The target was a PII-uridylyltransferase/glutamine-synthetase adenylyltransferase domain-containing protein from Cellvibrionales.

Target sequence: MRARMRSELTAQKDNATRFDLKRDPGGIVDIEFVVQFLVLAHADEFPSLTKWSDVIRLLEALGQKLLISPADASALSEAYLAYRGAIHVLTLEGLGPRVSDAAYSSQREQVRRVAESLLPGL

Starting antibody Fv, numbered sequentially along each chain: VH: EVQLQESGPSLVKPSQTLSLTCSVTGVSIKFRPLNWIRKFPGNKFEYMGYINFRGYTKYNPSLKSRISFTRDTSKNQFYLKLNSVTTEDTATYYCAINFLQIWGAGTTVTVSS VL: DVVMTQSPVSLPVSLGDQASISCRSSQSVSNSNGDSFVHWFLQKPGQSPKLLIYKNSLRLSGVPDRFSGSGSGTDFTFKISRVEAEDLGVYFCFQDLQPFYTFGGGTKLEIK

In silico complex, binder last:
């Protein structure tokens, strides 16, 4: 784990085939848009959803209300935590939010799948 | 009280298209994933797929070339079409929302000559 | 596809007995954190299915605490601590972790 994490982080300087943890498809911005949209869509029915700004707490609440499938809620939460953890390490090292294009491939695909199913394409 | 009700033909001939409607009362379908499930004779369920509140669909690969979902938020209804039916499509068809928390009563469709 | 295998197919009980239903998946339906994406439904005679338990062990609001789920990895168990007449029907497991989502074959809970 630790050695693999360092290898993925040090590959950041090769920008040709990088994954941007924040902005690329399957990244943090997709997760945040999904959460923001679901909160807005259901806030009248469930006013408690407006109580939190924490993405993880909101994903848990949305999942407990079955407004998103349990597996999808967990996939988004786990990816978000992993990406935030990676960004925190990169920031402490003075680096931007990019990792190897091979990194997080499973999490990225799951987030892309959920985001494409829930966010606008038309 | 939230209620879902399936409607459509109870008998369809082989090679025809099956069309079903799910009518929803008590809650808007506008922002909810909308699911179709069927139960074959012998208590075997098959999850058929969903249409989400943005109009994106995901279908069971076993049905992909034959099935389509649509919705009409102004009527609070969503729809299933299944093309080229055979006797193997004989089943009770259910609609569901909120992950499969709330189900319709089901409608039985027989495919027979 | 993930095959969900339930046993027994039929479970005769007396009222007040404990009932135990097994569901085994052909692939893991648990994530790396140990959360399991197995859900349990009851279909009573003449009714539509009702979701009782989601994520293996979480009861929906209004579901009595005599219903419970446990297990991990590929082996899951649904239990009723004291069977009541209203519990009779067919129980199904369902998984939504691995696409495409699949149901078990059902277990009929019936009076001896």
């Amino acid at each position: 784990m630790r050695a693999r994490m360092r290898s993925e982080l040090t590959a950041q300087k090769d920008n040709a085939t990088r994954f941007d943890l924040k902005r690329d498809p399957g990244g943090i911005v997709d997760i945040e848009f999904v959460v923001q949209f679901l909160v807005l869509a259901h806030a009248d029915e469930f006013p408690s959803l407006t109580k939190w700004s924490d993405v993880i707490r909101l994903l848990e609440a949305l999942g407990q209300k079955l407004l998103i499938s349990p597996a999808d809620a967990s996939a988004l939460s786990e990816a978000y935590l992993a990406y935030r953890g990676a960004i925190h390490v990169l920031t402490l090292e003075g680096l931007g939010p990019r990792v190897s294009d091979a990194a997080y491939s499973s999490q990225r695909e799951q987030v892309r799948r959920v985001a494409e199913s829930l966010l606008p394409g038309l | 009280e939230v209620q879902l009700q399936e409607s459509g033909p109870s008998l369809v001939k082989p090679s025809q298209t099956l069309s079903l409607t799910c009518s929803v009362t008590g809650v808007s379908i506008k922002f909810r994933p909308l699911n179709w499930i069927r139960k074959f004779p012998g208590n075997k369920f098959e999850y058929m797929g969903y249409i989400n509140f943005r109009g994106y669909t995901k279908y069971n690969p076993s049905l992909k070339s034959r099935i389509s979902f649509t919705r009409d938020t102004s009527k609070n209804q969503f729809y299933l079409k299944l093309n080229s039916v055979t006797t193997e499509d004989t089943a009770t068809y259910y609609c569901a929302i909120n992950f499969l928390q709330i189900w319709g009563a089901g409608t039985t469709v027989t495919v027979s000559s | 596809d993930v095959v969900m295998t339930q046993s027994p197919v039929s479970l005769p009980v007396s009222l007040g007995d404990q009932a135990s239903i097994s569901c085994r998946s052909s692939q893991s339906v648990s994530n790396s954190n140990g959360d399991s994406f197995v859900h349990w439904f009851l279909q009573k005679p003449g009714q539509s299915p009702k979701l009782l338990i989601y994520k293996n062990s979480l009861r929906l609001s209004g579901v009595p605490d005599r219903f419970s789920g446990s297990g991990s990895g590929t082996d899951f168990t649904f239990k009723i601590s004291r069977v009541e007449a209203e519990d009779l029907g067919v129980y199904f497991c369902f998984q939504d972790l691995q696409p495409f989502y699949t149901f078990g074959g059902g277990t009929k809970l019936e009076i001896k």

All structures and binding effects here were computed, and experiments might show something different.

## Step 1: Heavy-chain 56, light-chain 96 and 99

Heavy-chain Y56L was combined with light-chain D96E and P99R. The tyrosine had rested on target S117, the aspartate had hydrogen-bonded to target S69 and the A71 backbone, and the proline had no lasting contact.

After these substitutions, predicted affinity was higher, and the variant became the working design. The glutamate kept both bonds and also reached target P70, so its extra length may have helped. The leucine only grazed target E116, the arginine found no stable partner, and light-chain N31 lost its bond to target S74.

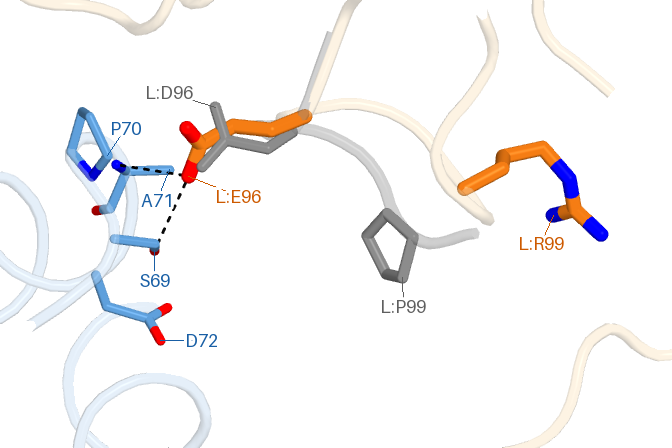
Light-chain D96E and P99R near target S69 to D72, with old side chains gray, new ones orange and target residues blue. In every panel, a dashed line is a polar contact in that particular model; the description keeps to bonds found in a majority of the models.

## Step 2: Heavy-chain 27, 31 and 101

Heavy-chain V27R, F31K and Q101I replaced a valine grazing target E45, a phenylalanine against target F37 and A41, and a glutamine against target L66.

For this variant, predicted binding strength shrank sharply. The arginine and lysine formed salt bridges with target E45 and D44, and the isoleucine kept L66. Packing on target F37 was lost, however, and the new ion pairs probably could not repay that hydrophobic contact.

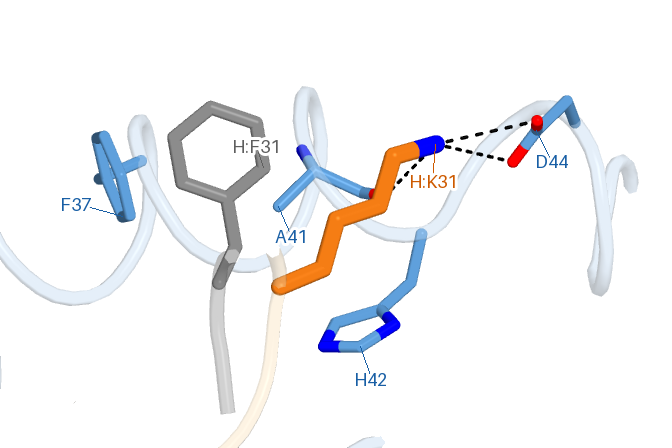
Heavy-chain F31K beside target F37, A41, H42 and D44.

## Step 3: Heavy-chain 33 and 54

Heavy-chain P33I and R54Y replaced an unengaged proline and an arginine that bonded to the target backbone at E116 and L119 while lying against L119 and P120.

The variant gave roughly equal predicted affinity and was set aside. Both new residues reached target L118 and the backbone bonds survived, so added packing alone did not ensure a benefit.

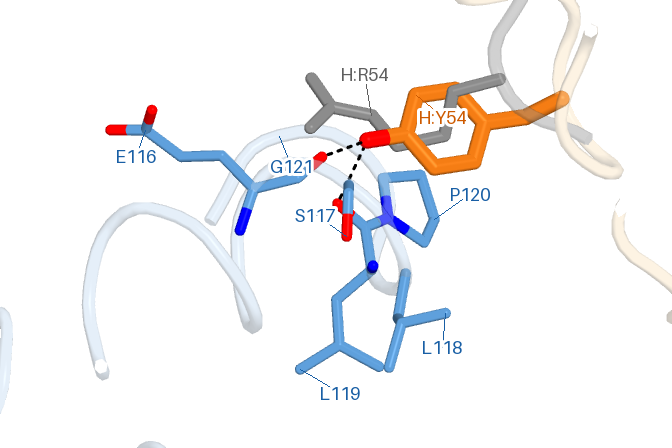
Heavy-chain R54Y beside target E116 to G121.

## Step 4: Heavy-chain 54, light-chain 96 and 101

Heavy-chain R54S shortened the same arginine. It came with light-chain E96D, at the contact with target S69 to A71, and light-chain Y101W, at an unengaged position.

Modelled binding held steady against the working design, which was retained. The serine lost the backbone bonds and the aspartate lost target S69 and P70. The tryptophan now met S69, and heavy-chain Y50 and N52 settled on target S117, perhaps compensating.

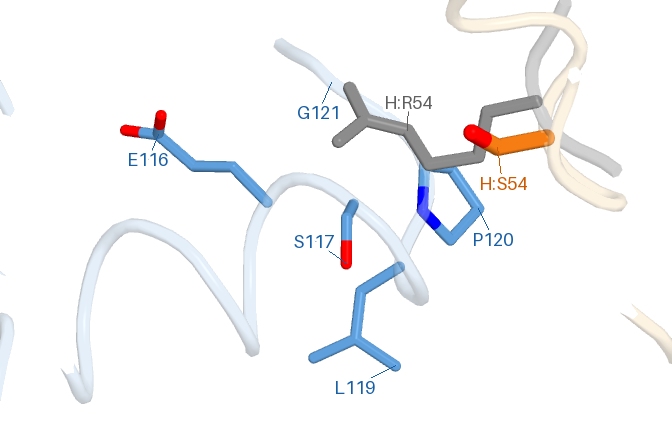
Heavy-chain R54S near target E116, S117, L119 and P120.

## Step 5: Heavy-chain 33 and 98, light-chain 60

Heavy-chain P33M and N98L accompanied light-chain L60F. The proline had been unengaged, the asparagine had brushed target L66 and L67, and the leucine had rested on L66.

The computed verdict was a large loss. The substituted positions kept much the same contacts, while light-chain E96 left target P70 and light-chain N31 regained target S74. These small shifts did not explain the result.

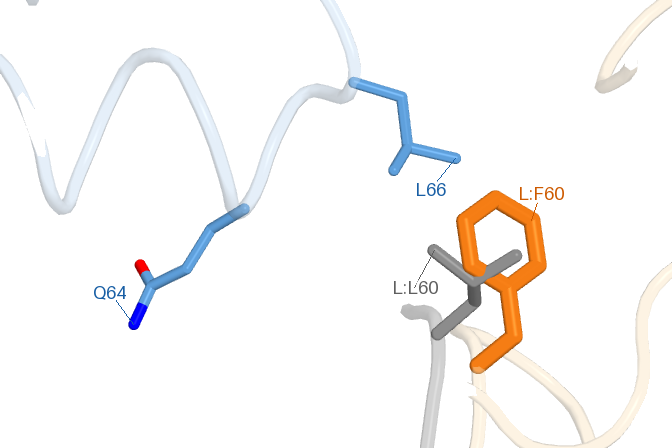
Light-chain L60F beside target Q64 and L66.

## Step 6: Light-chain 35 and 37

Light-chain D35N and F37L replaced an aspartate near the like-charged target E78 and a ring covering target P70, A71 and S74.

After both substitutions, predicted affinity was about the same, and neither was kept. The asparagine hydrogen-bonded to E78, whereas the leucine reached only A71. Relief of repulsion plausibly offset the lost packing.

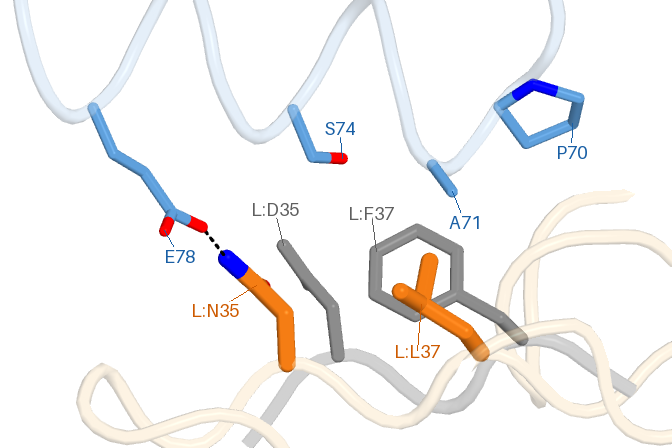
Light-chain F37L and D35N near target P70, A71, S74 and E78.

## Step 7: Heavy-chain 32, light-chain 37

Heavy-chain R32S replaced an arginine that bonded to target H42 and formed a salt bridge with E45. Light-chain F37Y added a hydroxyl to the ring over target P70, A71 and S74.

For this pair, expected binding strength fell greatly. No reliable bound arrangement emerged, so new contacts could not be assigned. Losing the salt bridge or crowding the hydroxyl into the interface might have been responsible.

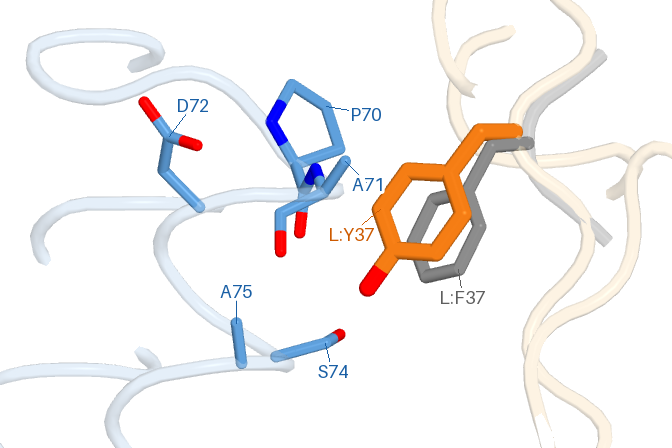
Light-chain F37Y, laid onto the earlier design's pose, near target P70, A71 and S74.

## Step 8: Heavy-chain 50, light-chain 33 and 37

Heavy-chain Y50R altered a marginal contact with target S117. Light-chain N33Y and F37N replaced a hydrogen-bond partner of target E78 and the ring over target P70, A71 and S74.

The variant showed a large loss of predicted affinity. The arginine was unengaged, the tyrosine touched E78 without bonding, and the new asparagine reached only A71. Heavy-chain F99 and light-chain E96 also left P70, suggesting that packing around this proline had loosened.

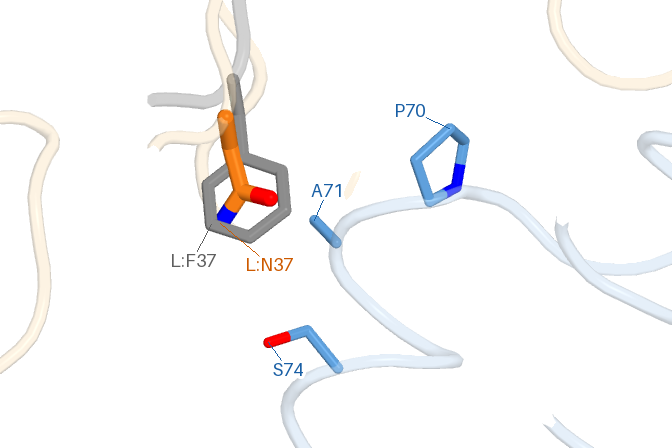
Light-chain F37N beside target P70, A71 and S74.

## Step 9: Heavy-chain 31 and 98, light-chain 37

Heavy-chain F31M and N98L joined light-chain F37Y. The old residues had respectively covered target F37 and A41, brushed L66 and L67, and covered P70, A71 and S74.

Modelled binding deteriorated severely against the working design, and the complex could not be placed with confidence. Both variants carrying light-chain F37Y had behaved this way, casting suspicion on the hydroxyl without isolating it.

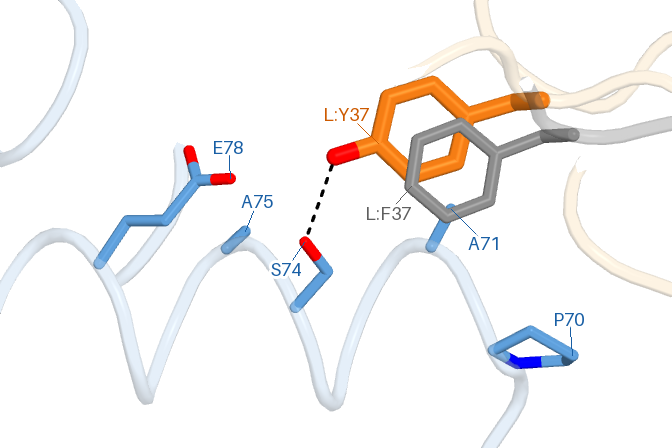
Light-chain F37Y near target P70, A71, S74, A75 and E78.

## Step 10: Heavy-chain 53, light-chain 35

Heavy-chain F53I replaced a ring against target F37 and L118, while light-chain D35N again neutralized the aspartate near target E78.

The computed verdict was a gain, and both substitutions entered the working design. The isoleucine kept both hydrophobic partners and the asparagine bonded to E78. Repulsion was thus removed without the loss of packing seen in step 6, a likely reason for the difference.

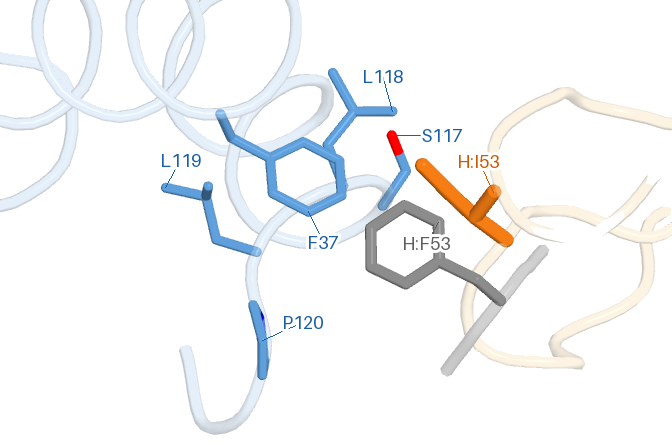
Heavy-chain F53I beside target F37 and S117 to P120.

## Step 11: Heavy-chain 54 and 99, light-chain 39

Heavy-chain R54W and F99E came with light-chain H39L. The arginine by then only skimmed target E116, S117, L119 and P120. The phenylalanine lay on target L66, S69 and P70, and the histidine on P70.

After these substitutions, predicted affinity was far lower, with no dependable binding geometry. Putting a carboxylate on a largely nonpolar patch was a plausible cause, since burying charge costs hydration, though the other changes could have contributed.

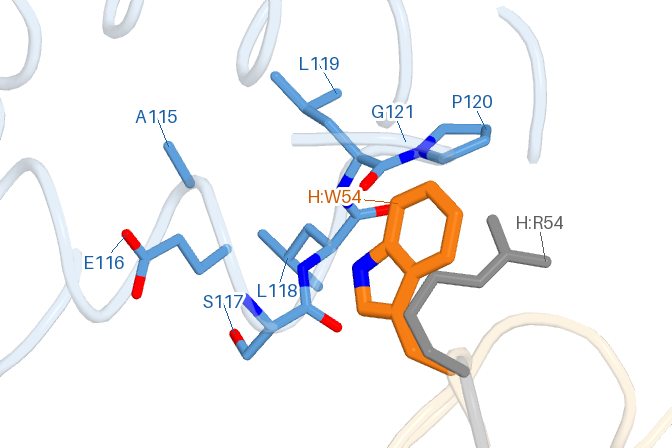
Heavy-chain R54W, laid onto the earlier design's pose, beside target A115 to G121.

## Step 12: Heavy-chain 54, light-chain 33 and 99

Heavy-chain R54I replaced that loosely engaged arginine. Light-chain N33R and R99D replaced the asparagine bonded to target E78 and an arginine near the like-charged target R113.

For this variant, predicted binding strength declined. The isoleucine met target P120 and the repulsion disappeared, but light-chain R33 lay against E78 without a hydrogen bond or salt bridge. A well-placed amide apparently mattered more than an opposite charge.

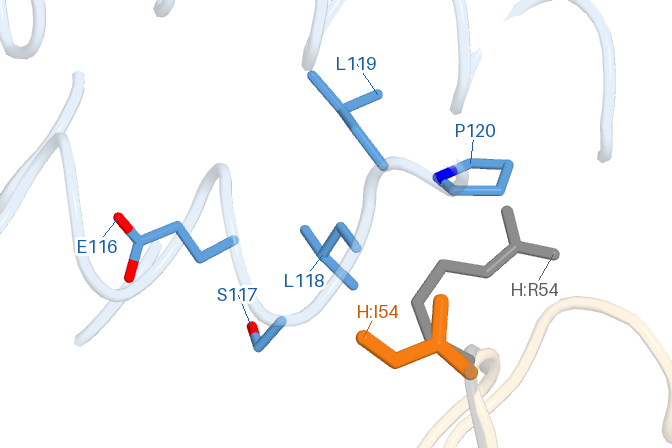
Heavy-chain R54I beside target E116 to P120.

## Step 13: Heavy-chain 99, light-chain 31 and 54

Heavy-chain F99I replaced the ring on target L66, S69 and P70. Light-chain N31S and Y54N replaced a hydrogen-bond donor to target E78 and another ring on P70.

The variant suffered a large predicted affinity loss. The isoleucine touched target L66, I68 and S69 but missed P70, which the new asparagine only grazed. Light-chain positions 31 and 35 both stopped bonding to E78. These losses seemingly outweighed a new salt bridge between light-chain R99 and target D72.

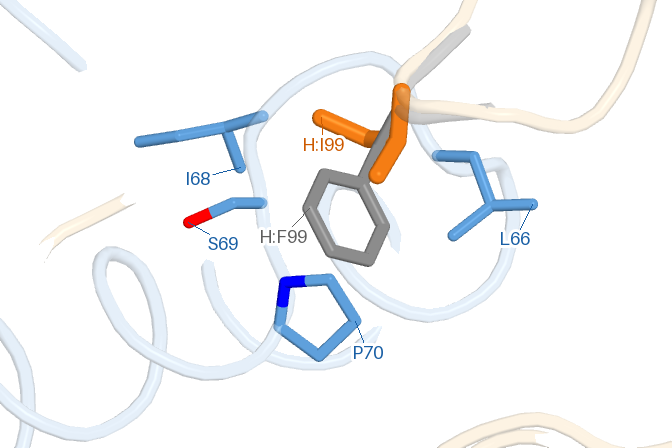
Heavy-chain F99I beside target L66, I68, S69 and P70.

## Step 14: Heavy-chain 52 and 53, light-chain 99

Heavy-chain N52S and I53P accompanied light-chain R99Y. The asparagine had brushed target S117, the isoleucine had touched target F37 and L118, and the arginine had sat near target R113.

Modelled binding stayed level with the working design, which remained in place. The serine bonded to the S117 backbone and the tyrosine was unengaged. The proline lost target F37 and heavy-chain F31 lost its backbone bond to target H42, possibly cancelling the serine's contribution.

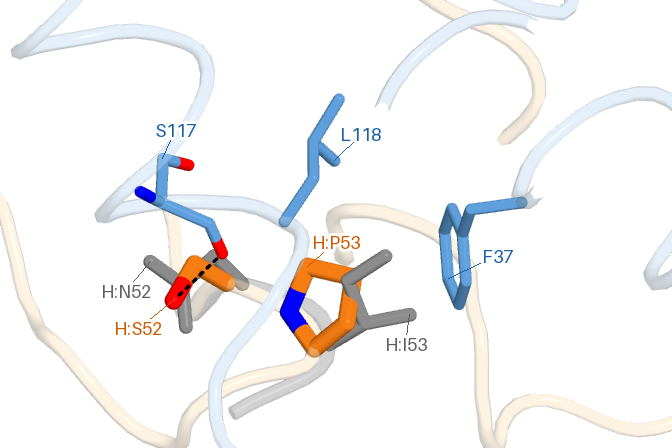
Heavy-chain I53P and N52S near target F37, S117 and L118.

## Step 15: Light-chain 33 and 96

Light-chain N33D and E96D replaced the amide bonded to target E78 and the glutamate spanning target S69 to A71.

The computed verdict was a heavy loss. Light-chain D33 faced E78 with like charge, and light-chain N35 lost its bond there. Light-chain D96 kept its hydrogen bonds but lost its packing. Because E96D had been tolerated in step 4, repulsion was the likelier cause.

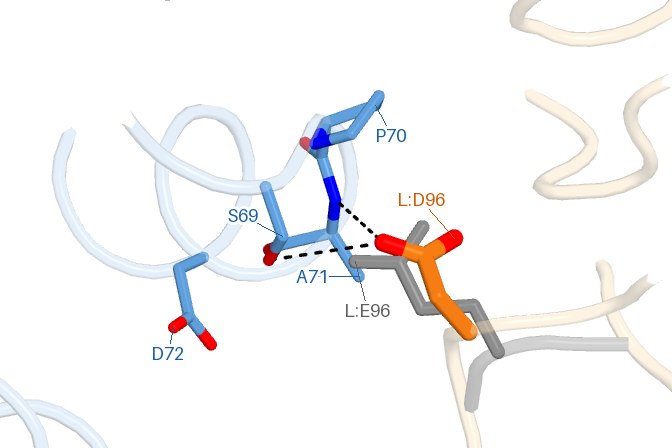
Light-chain E96D beside target S69 to D72.

## Step 16: Heavy-chain 33, 52 and 54

Heavy-chain P33Y, N52S and R54S replaced the unengaged proline and two residues that only skimmed the target around S117.

After these substitutions, predicted affinity was higher, and all three joined the working design. The tyrosine met target L118, while heavy-chain S52 bonded to the target backbone at S117 and heavy-chain S54 at E116 and S117. The main chains also bonded directly, suggesting that small side chains let the loop approach more closely. Each serine had earlier appeared in a neutral variant, so the benefit may have required the combination.

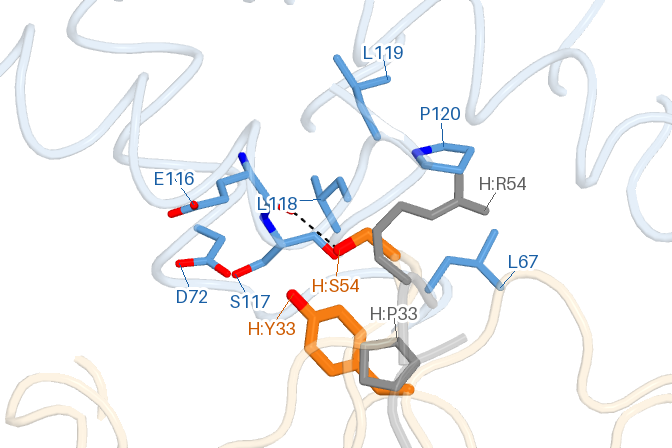
Heavy-chain R54S and P33Y near target L67, D72 and E116 to P120.

## Step 17: Heavy-chain 27 and 56, light-chain 33

Heavy-chain V27T and L56Y came with light-chain N33Y. The valine had grazed target E45, the leucine had rested on target E116, and the asparagine had bonded to target E78.

For this variant, expected binding strength shrank. The threonine bonded to E45 and light-chain Y33 to target Q107, but the E78 bond and the E116 contact disappeared, as did the bond from heavy-chain Q101 to target K65. The new bonds were probably poorer than those they replaced.

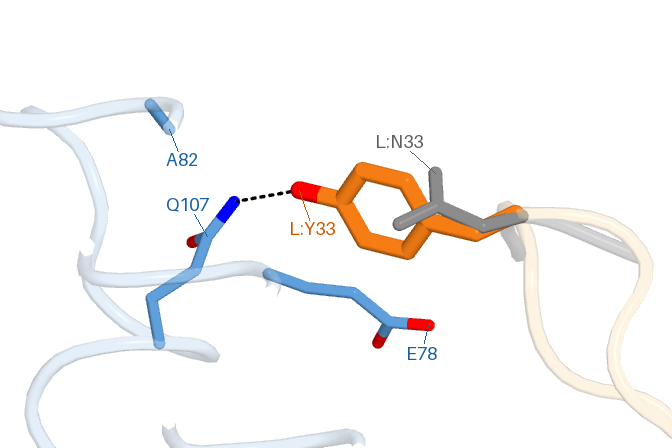
Light-chain N33Y near target E78, A82 and Q107.

## The resulting design

The best design came from step 16 and was predicted to bind far better than the start, with a confidently modelled interface. It carried heavy-chain P33Y, N52S, F53I, R54S and Y56L, and light-chain D35N, D96E and P99R.

Final sequence: VH: EVQLQESGPSLVKPSQTLSLTCSVTGVSIKFRYLNWIRKFPGNKFEYMGYISISGLTKYNPSLKSRISFTRDTSKNQFYLKLNSVTTEDTATYYCAINFLQIWGAGTTVTVSS VL: DVVMTQSPVSLPVSLGDQASISCRSSQSVSNSNGNSFVHWFLQKPGQSPKLLIYKNSLRLSGVPDRFSGSGSGTDFTFKISRVEAEDLGVYFCFQELQRFYTFGGGTKLEIK

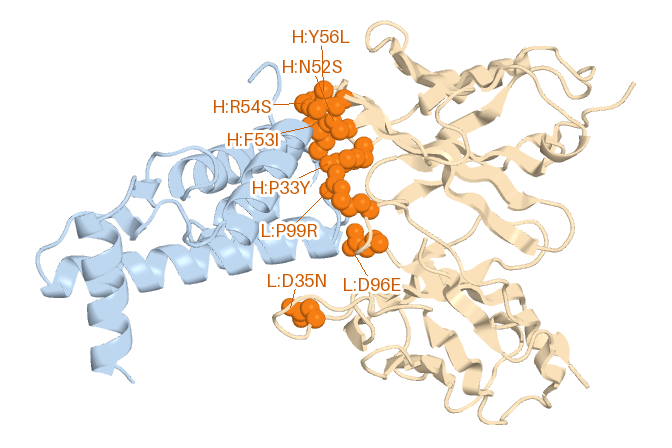
The final complex, with the target pale blue, the binder pale orange and side chains differing from the start as orange spheres.

Because substitutions always came in groups, preferences at single positions remained inferences. On the heavy chain, the predictions favored F31 and I53 as hydrophobic partners for target F37, R32 opposite target E45, and Y33 on target L118. They also favored serines at heavy-chain 52 and 54, small enough to bond closely with the target backbone around S117.

Along target L66 to A71, they favored rings at heavy-chain F99 and light-chain F37, H39 and Y54, with light-chain E96 supplying hydrogen bonds. Target E78 was best served by neutral amides at light-chain 31, 33 and 35.

The predictions argued against acidic or bulky replacements beside target E78, charges at heavy-chain 31 or 99, removal of heavy-chain R32, and tyrosine or asparagine at light-chain 37.